Q: The target is the S4 RNA-binding domain of tyrosine--tRNA ligase from Lactobacillus acidophilus: KNIVDFLVDTKIEPSKRQAREDVKNGAIYVNGDREQSVDFEVDPSSAFDGKYVIIRKGKRKYTLVTI

The starting nanobody, numbered sequentially like the target, is: EVQLVESGGGLVQAGDSLRLSCTASGRTSSILLVAWFRQAPGKEREFVSVIWVKLGFTDYADSVRGRFSISADSAKNTVYLQMNSLKPEDTAVYYCAVALSSGEDQPITLNELEHWGQGTQVTVSS

Backbone model:
């Protein structure tokens, strides 16, 4: 699933516009790695045990997502 | 209910190492993550490090990255903060805090955690 769709579907971001902006600006980290490509795909290869992804938005806001 | 006790603080010299422990008791199976914070006199409490105890994911404040290491021993319900290459700027009261699992995917803002220990003093002299 595309990172922008993923962030909106999980309610980490309120809209696709905001999600794209935050990704481009470097505020989004997937499992500790900054992701600045709006084309990044979140899939089981990006997940702990194929199931869990930790998203950081900014410096101190974390969401553990079950995919 | 969960209770947290920090230990391992003390007075050391710059360049020394020190290991802090955060031991949890009570309903520890619900602990999702353990975070370390510190507060120096006259300053706001600041984030140091976090670990998701079951997944093993860790993160660090930039000021300690490369010098501090966080780990968990689930058999002892204890999280450790190994602090190497200590500087006088690391002088603070260190607190551990936890987030408990709700069973749902929801955001956790580390500065808003509700379960805290009493703190342990670390003093680094030059």
């Amino acid at each position: 699933k595309n990172i922008v769709d993923f962030l909106v579907d999980t309610k980490i971001e309120p809209s696709k516009r905001q999600a794209r902006e935050d990704v481009k600006n470097g505020a989004i980290y997937v499992n500790g790695d900054r992701e600045q490509s709006v084309d990044f795909e979140v899939d089981p290869s990006s997940a702990f045990d194929g199931k869990y992804v930790i998203i950081r938005k900014g410096k101190r806001k974390y969401t553990l997502v079950t995919i | 209910e969960v209770q947290l006790v920090e230990s391992g603080g003390g007075l050391v010299q710059a360049g020394d190492s020190l290991r802090l422990s955060c031991t949890a008791s009570g309903r520890t199976s619900s602990i999702l993550l353990v975070a370390w914070f510190r507060q120096a006199p006259g300053k706001e409490r600041e984030f140091v490090s976090v670990i998701w105890v079951k997944l093993g994911f860790t993160d660090y404040a930039d000021s300690v990255r490369g010098r501090f290491s966080i780990s968990a021993d689930s058999a002892k319900n204890t999280v450790y903060l190994q602090m190497n290459s200590l500087k006088p700027e690391d002088t603070a009261v260190y607190y551990c805090a936890v987030a408990l699992s709700s069973g749902e995917d929801q955001p956790i803002t580390l500065n808003e955690l509700e379960h805290w220990g009493q703190g342990t003093q670390v003093t680094v002299s030059s």

A: Every structure and outcome here is computed by a prediction model, not measured in an assay.

Q: Binder Val50 grazes target Tyr62, and Leu55 in CDR2 rests on target Tyr52 and Leu64. Would Val50→Ile/Leu55→Glu make the binder better?

A: Probably not; it looks worse. The pose shifts, and binder Trp52 and Phe57 lose target Tyr62. Glu55 lands against target Phe48 and near Asp49, whose like charge may repel it.

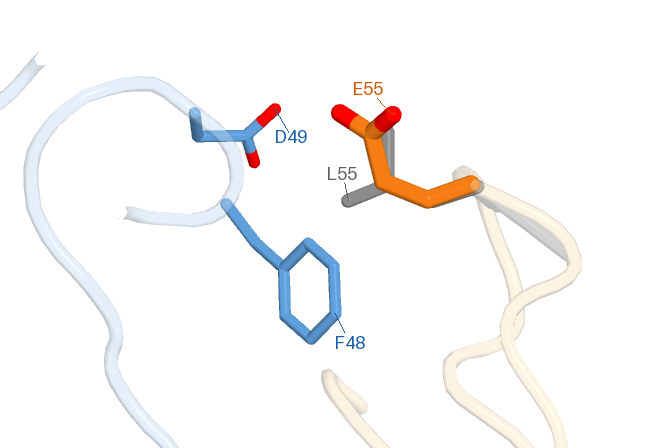
Leu55→Glu near target Phe48 and Asp49, with the old binder overlaid on the new pose, the old side chain gray, the new orange and target residues blue. Throughout, dashed lines are the polar contacts of just the one model drawn; the text follows the consensus of the predictions, so the two can differ.

Q: In CDR3, Pro107 leans on target Lys61, and Ile108 pairs backbones with target Tyr62. Is Pro107→Phe/Ile108→Ser something I'd regret ordering?

A: Probably; predicted binding gets worse. Phe107 reaches target Thr63, but the backbone bond at 108 disappears, as does binder Asp105's bond to the target Thr66 backbone. The loop may fit less well along the target's strand.

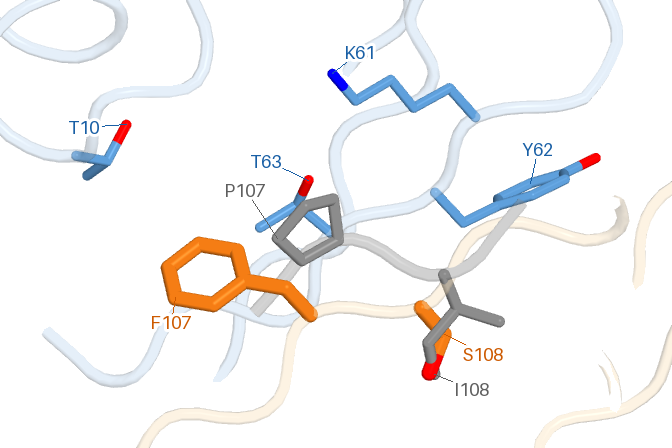
Pro107→Phe/Ile108→Ser with target Thr10, Lys61, Tyr62 and Thr63.

Q: Binder Val50 skims target Tyr62; Phe57 covers target Asn31, Gly32, Phe48, Ile54 and Tyr62; Asp105 meets target Leu64 and Val65 and hydrogen-bonds to Thr66. Does Val50→Asp/Phe57→His/Asp105→Asn give better affinity than the incumbent, the best design so far?

A: No, poorer predicted affinity. Asp50 hydrogen-bonds to target Tyr62 and His57 to the target Gly32 backbone, but His57 leaves Ile54 and Tyr62. Asn105 keeps only a bond to the target Thr66 backbone. The new polar bonds seemingly cannot repay the lost packing.

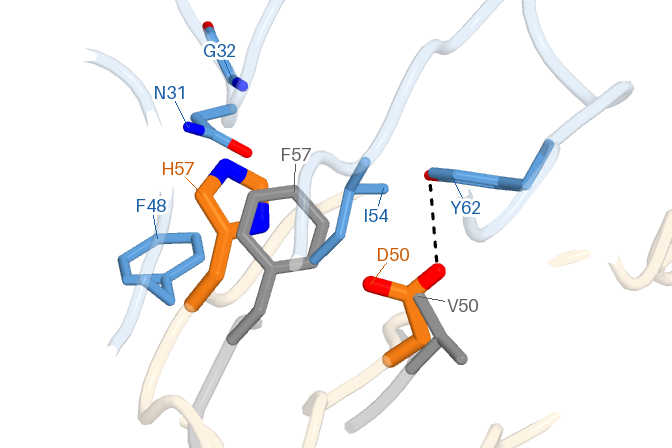
Phe57→His/Val50→Asp with target Asn31, Gly32, Phe48, Ile54 and Tyr62.

Q: Binder Trp52 lies on target Ile54 and Tyr62, Ser101 has no stable partner, and Thr109 brushes target Arg60 and Lys61. Would Trp52→Phe/Ser101→Tyr/Thr109→Asp improve the binder?

A: Probably, yes, and this becomes the incumbent. Phe52 keeps the tryptophan's partners, Tyr101 reaches target Leu64, and Asp109 settles against target Lys61. Binder Gln106 also pairs backbones with Leu64. Better burial of that leucine may help, though no mutation is tested alone.

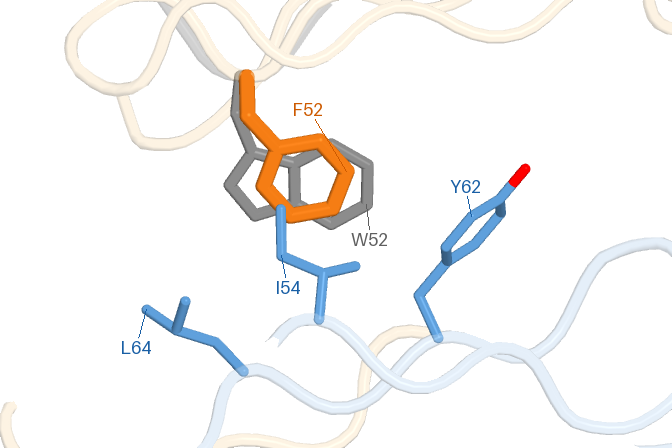
Trp52→Phe with target Ile54, Tyr62 and Leu64.

Q: Binder Glu104 makes no lasting contact, Asp105 touches target Val65 and bonds to the Thr66 backbone, and Asn111 rests on target Arg60. Would I regret Glu104→Gly/Asp105→Thr/Asn111→Asp?

A: No, predicted binding improves, and all three carry forward. Gly104's backbone hydrogen-bonds to target Thr66, perhaps helped by glycine's flexibility, while Thr105 preserves the old contacts. Asp111 forms a salt bridge with target Arg60, and binder Asp109 with target Lys61, so charge complementarity plausibly contributes.

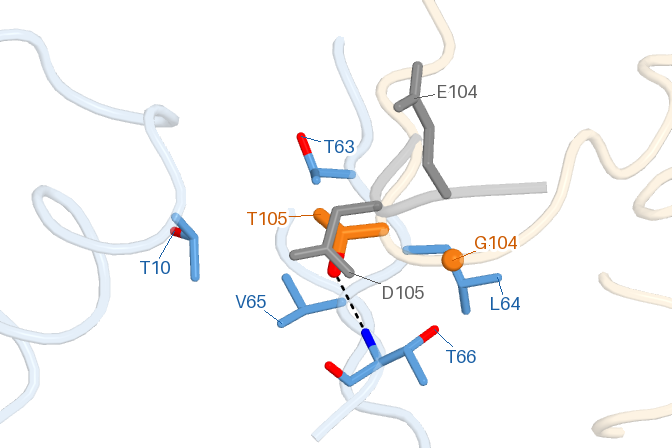
Asp105→Thr/Glu104→Gly with target Thr10, Thr63, Leu64, Val65 and Thr66.

Q: Leu32 in CDR1 contacts target Leu64, Val50 grazes target Tyr62, and Phe57 spans the target patch around Phe48 and Ile54. Does Leu32→Ser/Val50→Thr/Phe57→Ile beat the incumbent's affinity?

A: No, predicted affinity is far poorer. Ser32 hardly reaches target Leu64, Thr50 changes little, and Ile57 retains only target Asn31 and Ile54. Smaller side chains probably leave hydrophobic surface uncovered.

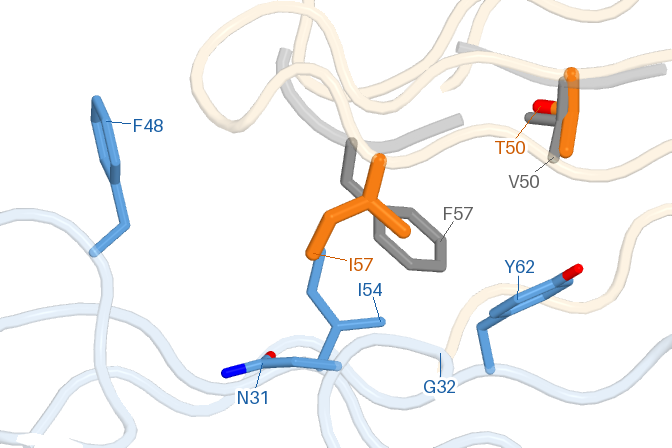
Phe57→Ile/Val50→Thr with target Asn31, Gly32, Phe48, Ile54 and Tyr62.

Q: Binder Leu110 lies against target Arg60 and Tyr62 and pairs backbones with Arg60, while Phe57 covers its patch. Would Phe57→Asp/Leu110→Ile be an improvement?

A: Probably not; it looks far worse. Asp57 touches only target Gly32, and Ile110 loses the backbone bond. Binder Asp59 also loses its salt bridge to target Arg56 and its hydrogen bond to Tyr62. A short, charged side chain likely suits this largely nonpolar patch poorly.

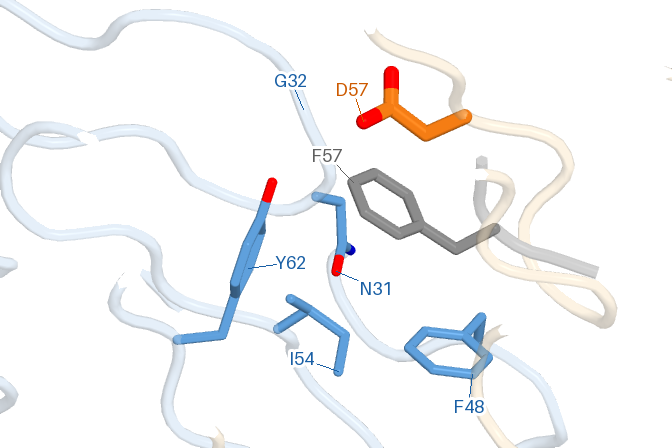
Phe57→Asp with target Asn31, Gly32, Phe48, Ile54 and Tyr62.

Q: Binder Gln106 pairs backbones with target Leu64, Asp111 bridges to target Arg60, and Phe57 reaches target Phe48 and its neighbors. Is Phe57→Met/Gln106→Ile/Asp111→Tyr an order I'd regret?

A: Probably; predicted binding gets much worse. Met57 keeps most of the ring's partners but misses target Phe48, and Ile106 retains the backbone bond. Tyr111 finds no stable contact, so the lost salt bridge may share the blame.

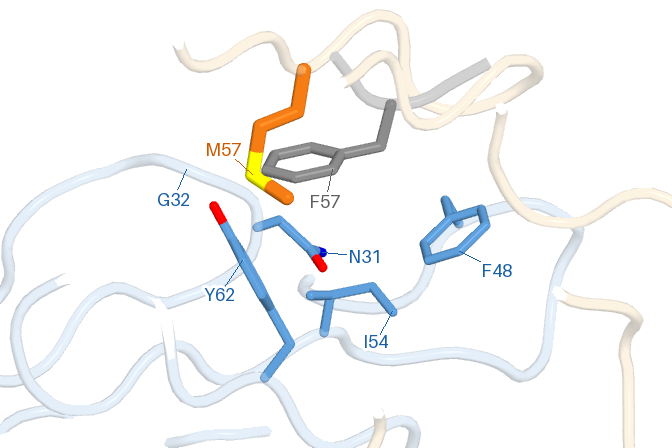
Phe57→Met with target Asn31, Gly32, Phe48, Ile54 and Tyr62.

Q: Binder Phe52 and Leu110 both touch target Tyr62; Phe52 also meets target Ile54, and Leu110 holds target Arg60. Does Phe52→Leu/Leu110→Ser raise affinity?

A: No, modelled affinity is far poorer. Leu52 keeps only target Ile54, and Ser110 has no steady partner. Binder Phe47 moves against target Tyr62, but apparently cannot replace what both side chains provided.

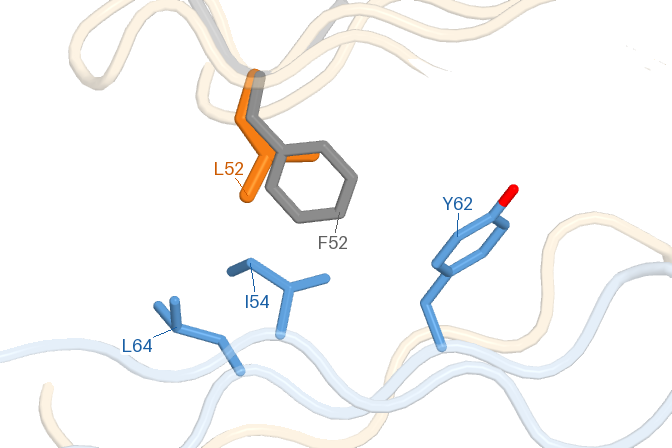
Phe52→Leu with target Ile54, Tyr62 and Leu64.

Q: Binder Leu32 sits on target Leu64, Phe57 on the target Ile54 patch, and Asp111 pairs with target Arg60. Would Leu32→Ala/Phe57→Leu/Asp111→Glu make it better?

A: Probably not; it looks far worse. Glu111 preserves the salt bridge, but Ala32 loses contact and Leu57 holds only target Asn31 and Ile54. Binder Thr105 also releases target Val65 and Thr66. Reduced packing is a likelier cause than the conservative acid swap.

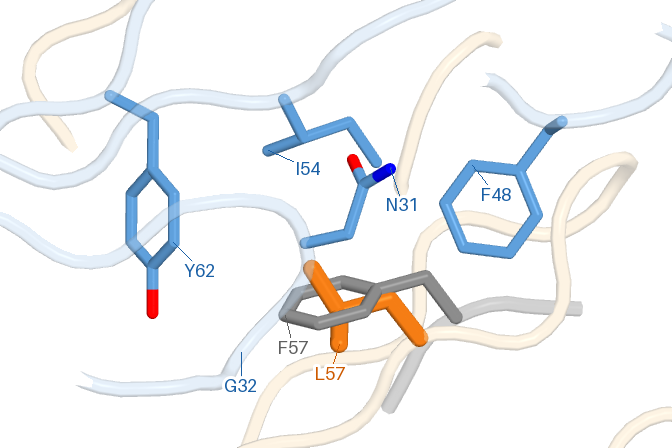
Phe57→Leu with target Asn31, Gly32, Phe48, Ile54 and Tyr62.

Q: Binder Phe52 contacts target Ile54 and Tyr62, Tyr101 target Leu64, and Thr105 target Val65 and Thr66. Would I regret Phe52→Trp/Tyr101→Ser/Thr105→Asp?

A: Probably; predicted binding gets worse with these starting residues restored. Trp52 keeps the same partners and Asp105 adds a hydrogen bond to target Thr66, although binder Gly104 loses its own. Both Ser101 and binder Leu32 are off target Leu64, suggesting that covering it matters.

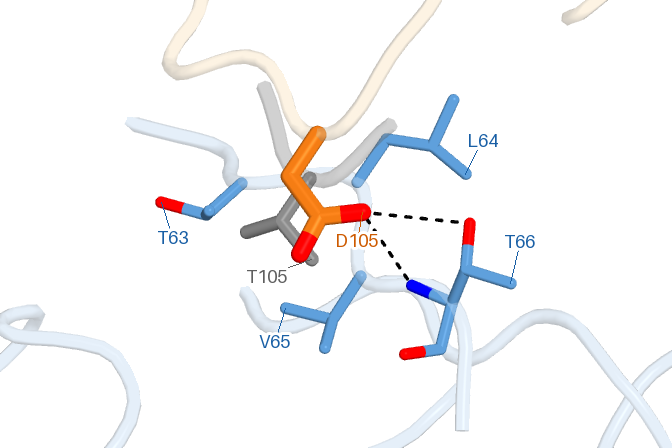
Thr105→Asp with target Thr63, Leu64, Val65 and Thr66.

Q: Binder Phe52 and Phe57 share target Ile54 and Tyr62, and Asp111 bridges to target Arg60. Does Phe52→Pro/Phe57→Leu/Asp111→Trp give better affinity?

A: No, computed affinity is far poorer. Pro52 only skims its former partners, Leu57 meets just target Gly32, and Trp111 touches target Arg60 without a salt bridge. Removing both rings probably hollows out the hydrophobic core of the interface.

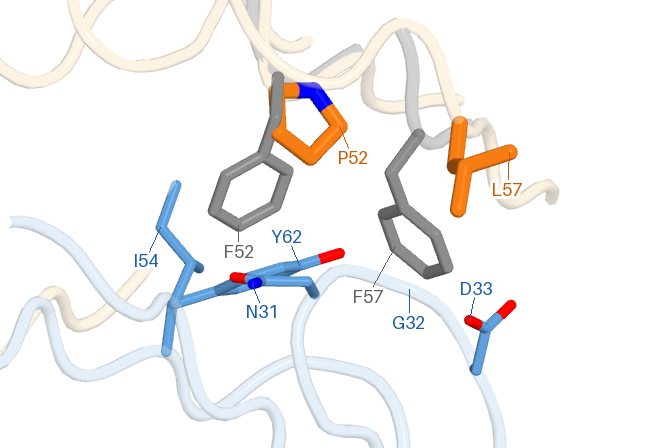
Phe57→Leu/Phe52→Pro with target Asn31, Gly32, Asp33, Ile54 and Tyr62, the old binder overlaid on the new pose.

Q: Binder Phe57 stretches from target Asn31 to Tyr62, and Gln106 pairs backbones with target Leu64. Would Phe57→Gln/Gln106→Val help?

A: Probably not; it looks worse. Val106 keeps the backbone bond and adds packing against target Leu64, but Gln57 retains only target Asn31 and Ile54. The missing ring is the likelier cost.

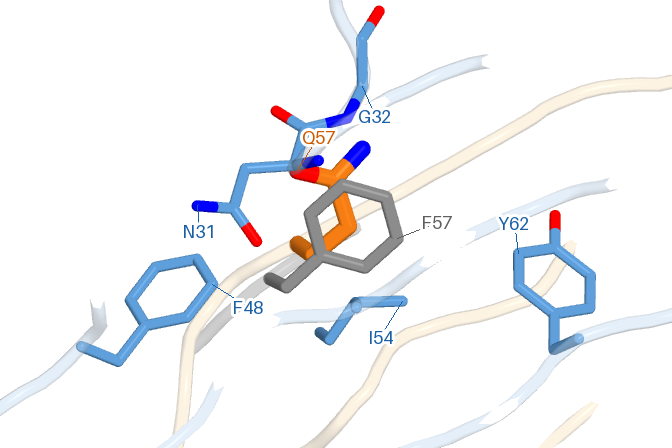
Phe57→Gln with target Asn31, Gly32, Phe48, Ile54 and Tyr62.

Q: Binder Leu55 nestles against target Phe48, Tyr52 and Ile54; Asp59 bonds to target Arg56 and Tyr62; Gln106 pairs with target Leu64. Is Leu55→Gly/Asp59→Glu/Gln106→Val something I'd regret?

A: Probably; predicted binding gets much worse. Gly55 only brushes target Phe48, and Glu59 keeps the Arg56 salt bridge but loses the Tyr62 hydrogen bond. Val106 holds its backbone bond, while binder Thr105 lets go. Deleting the leucine side chain plausibly leaves a hydrophobic gap.

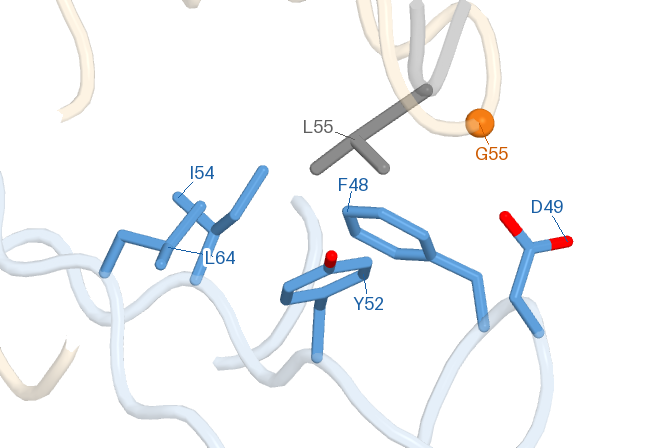
Leu55→Gly with target Phe48, Asp49, Tyr52, Ile54 and Leu64.

Q: Binder Thr105 holds target Val65 and Thr66, Asp109 bridges to target Lys61, and Leu110 grips target Arg60 and Tyr62. Does Thr105→Val/Asp109→Tyr/Leu110→Ile improve on the incumbent's affinity?

A: No, predicted affinity is far poorer. Val105 gains target Thr10 but cannot bond to Thr66, and Tyr109 touches target Lys61 without a salt bridge. Ile110 loses target Tyr62 and, again, the backbone bond to Arg60. Its branching near the backbone may hinder that pairing.

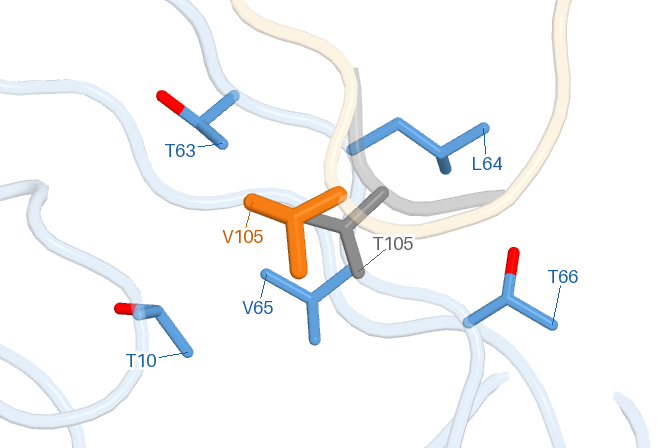
Thr105→Val with target Thr10, Thr63, Leu64, Val65 and Thr66.

Q: Binder Ser102 has no stable partner, and Pro107 now only skims target Tyr62 and Thr63. Would Ser102→Arg/Pro107→His make the binder better?

A: Probably, yes, and both join the incumbent. His107 fits against target Ile12 and Thr63 and hydrogen-bonds to Thr63, which the earlier phenylalanine's side chain cannot do. Binder Phe57 slips off target Tyr62. Arg102 makes no steady contact, so the contacts cannot explain any share it has in the gain.

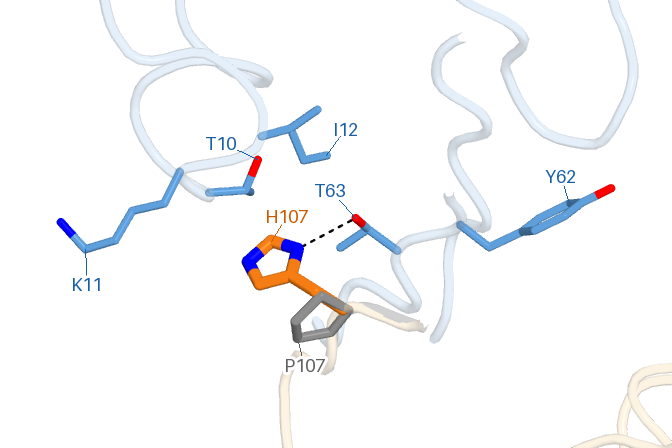
Pro107→His with target Thr10, Lys11, Ile12, Tyr62 and Thr63.

Q: Binder Leu32 and Tyr101 both touch target Leu64, and Phe57 covers target Asn31, Gly32, Phe48 and Ile54. Would I regret Leu32→Val/Phe57→Tyr/Tyr101→Asn?

A: Probably; predicted binding gets worse. Tyr57 keeps the whole patch and adds target Tyr62, but Val32 only grazes target Leu64 and Asn101 leaves it. Binder Gly104 also loses its bond to target Thr66. Uncovering Leu64 again seems the likelier problem.

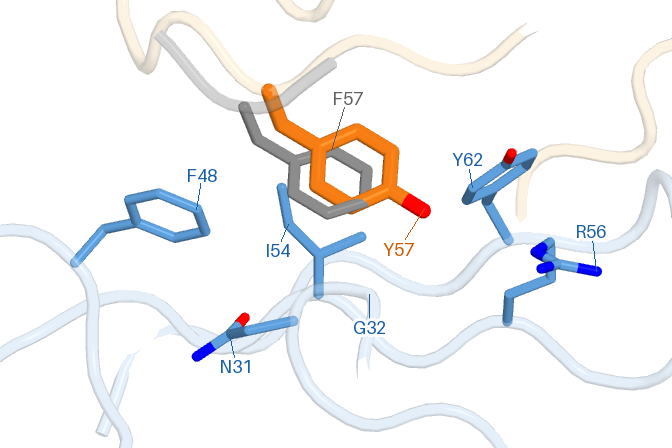
Phe57→Tyr with target Asn31, Gly32, Phe48, Ile54, Arg56 and Tyr62.

Q: Binder Phe52 rests on target Ile54 and Tyr62, Phe57 on its usual patch, and Leu110 on target Arg60 and Tyr62. Does Phe52→Tyr/Phe57→Trp/Leu110→Phe give better affinity?

A: No, far poorer predicted affinity. Tyr52 and Phe110 keep their contacts, Trp57 trades target Gly32 for Tyr62, and binder Phe47 leaves target Arg60. These modest changes do not explain so large a drop, though larger side chains may crowd Tyr62.

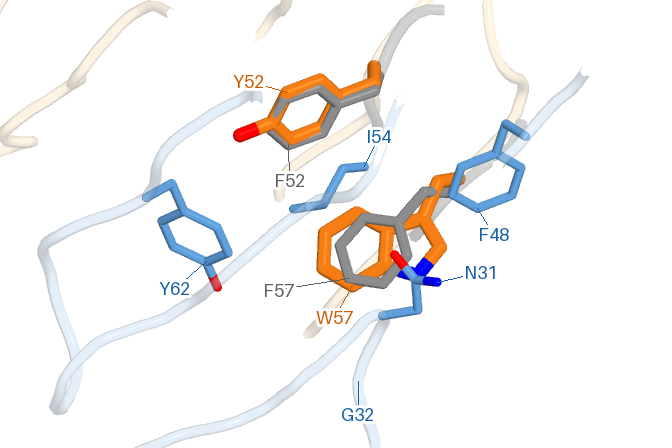
Phe57→Trp/Phe52→Tyr with target Asn31, Gly32, Phe48, Ile54 and Tyr62.

Q: Which design comes out best overall?

A: The incumbent from the Ser102→Arg/Pro107→His step, which also carries Trp52→Phe/Ser101→Tyr/Thr109→Asp and Glu104→Gly/Asp105→Thr/Asn111→Asp. It is predicted to bind far better than the start, with a confidently modelled interface.

Its sequence is: EVQLVESGGGLVQAGDSLRLSCTASGRTSSILLVAWFRQAPGKEREFVSVIFVKLGFTDYADSVRGRFSISADSAKNTVYLQMNSLKPEDTAVYYCAVALYRGGTQHIDLDELEHWGQGTQVTVSS

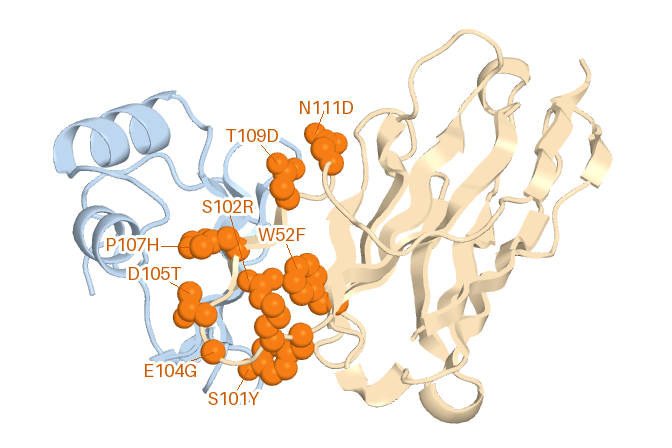
The final complex, with the target pale blue, the binder pale orange and side chains that differ from the start as orange spheres.

Q: What does this target want from a binder?

A: The predictions favor a hydrophobic CDR2, with Phe52, Leu55 and Phe57 together covering target Phe48, Tyr52, Ile54 and Tyr62. Beside them, binder Asp59 suits target Arg56 and Tyr62. Target Leu64 appears to need substantial side chains over it, here binder Leu32 and Tyr101.

They also favor a CDR3 that runs along the target's strand, with binder Gln106, Ile108 and Leu110 pairing backbones with target Leu64, Tyr62 and Arg60. Binder Gly104 and Thr105 hydrogen-bond to target Thr66, His107 offers a polar ring to target Thr63, and acids at binder 109 and 111 match target Lys61 and Arg60.

Because every step changes several residues, these preferences are inferences. The predictions argue against small or charged replacements in the CDR2 hydrophobic cluster, enlarging binder 52, 57 and 110 together, uncovering target Leu64, and giving up CDR3's backbone bonds or salt bridges.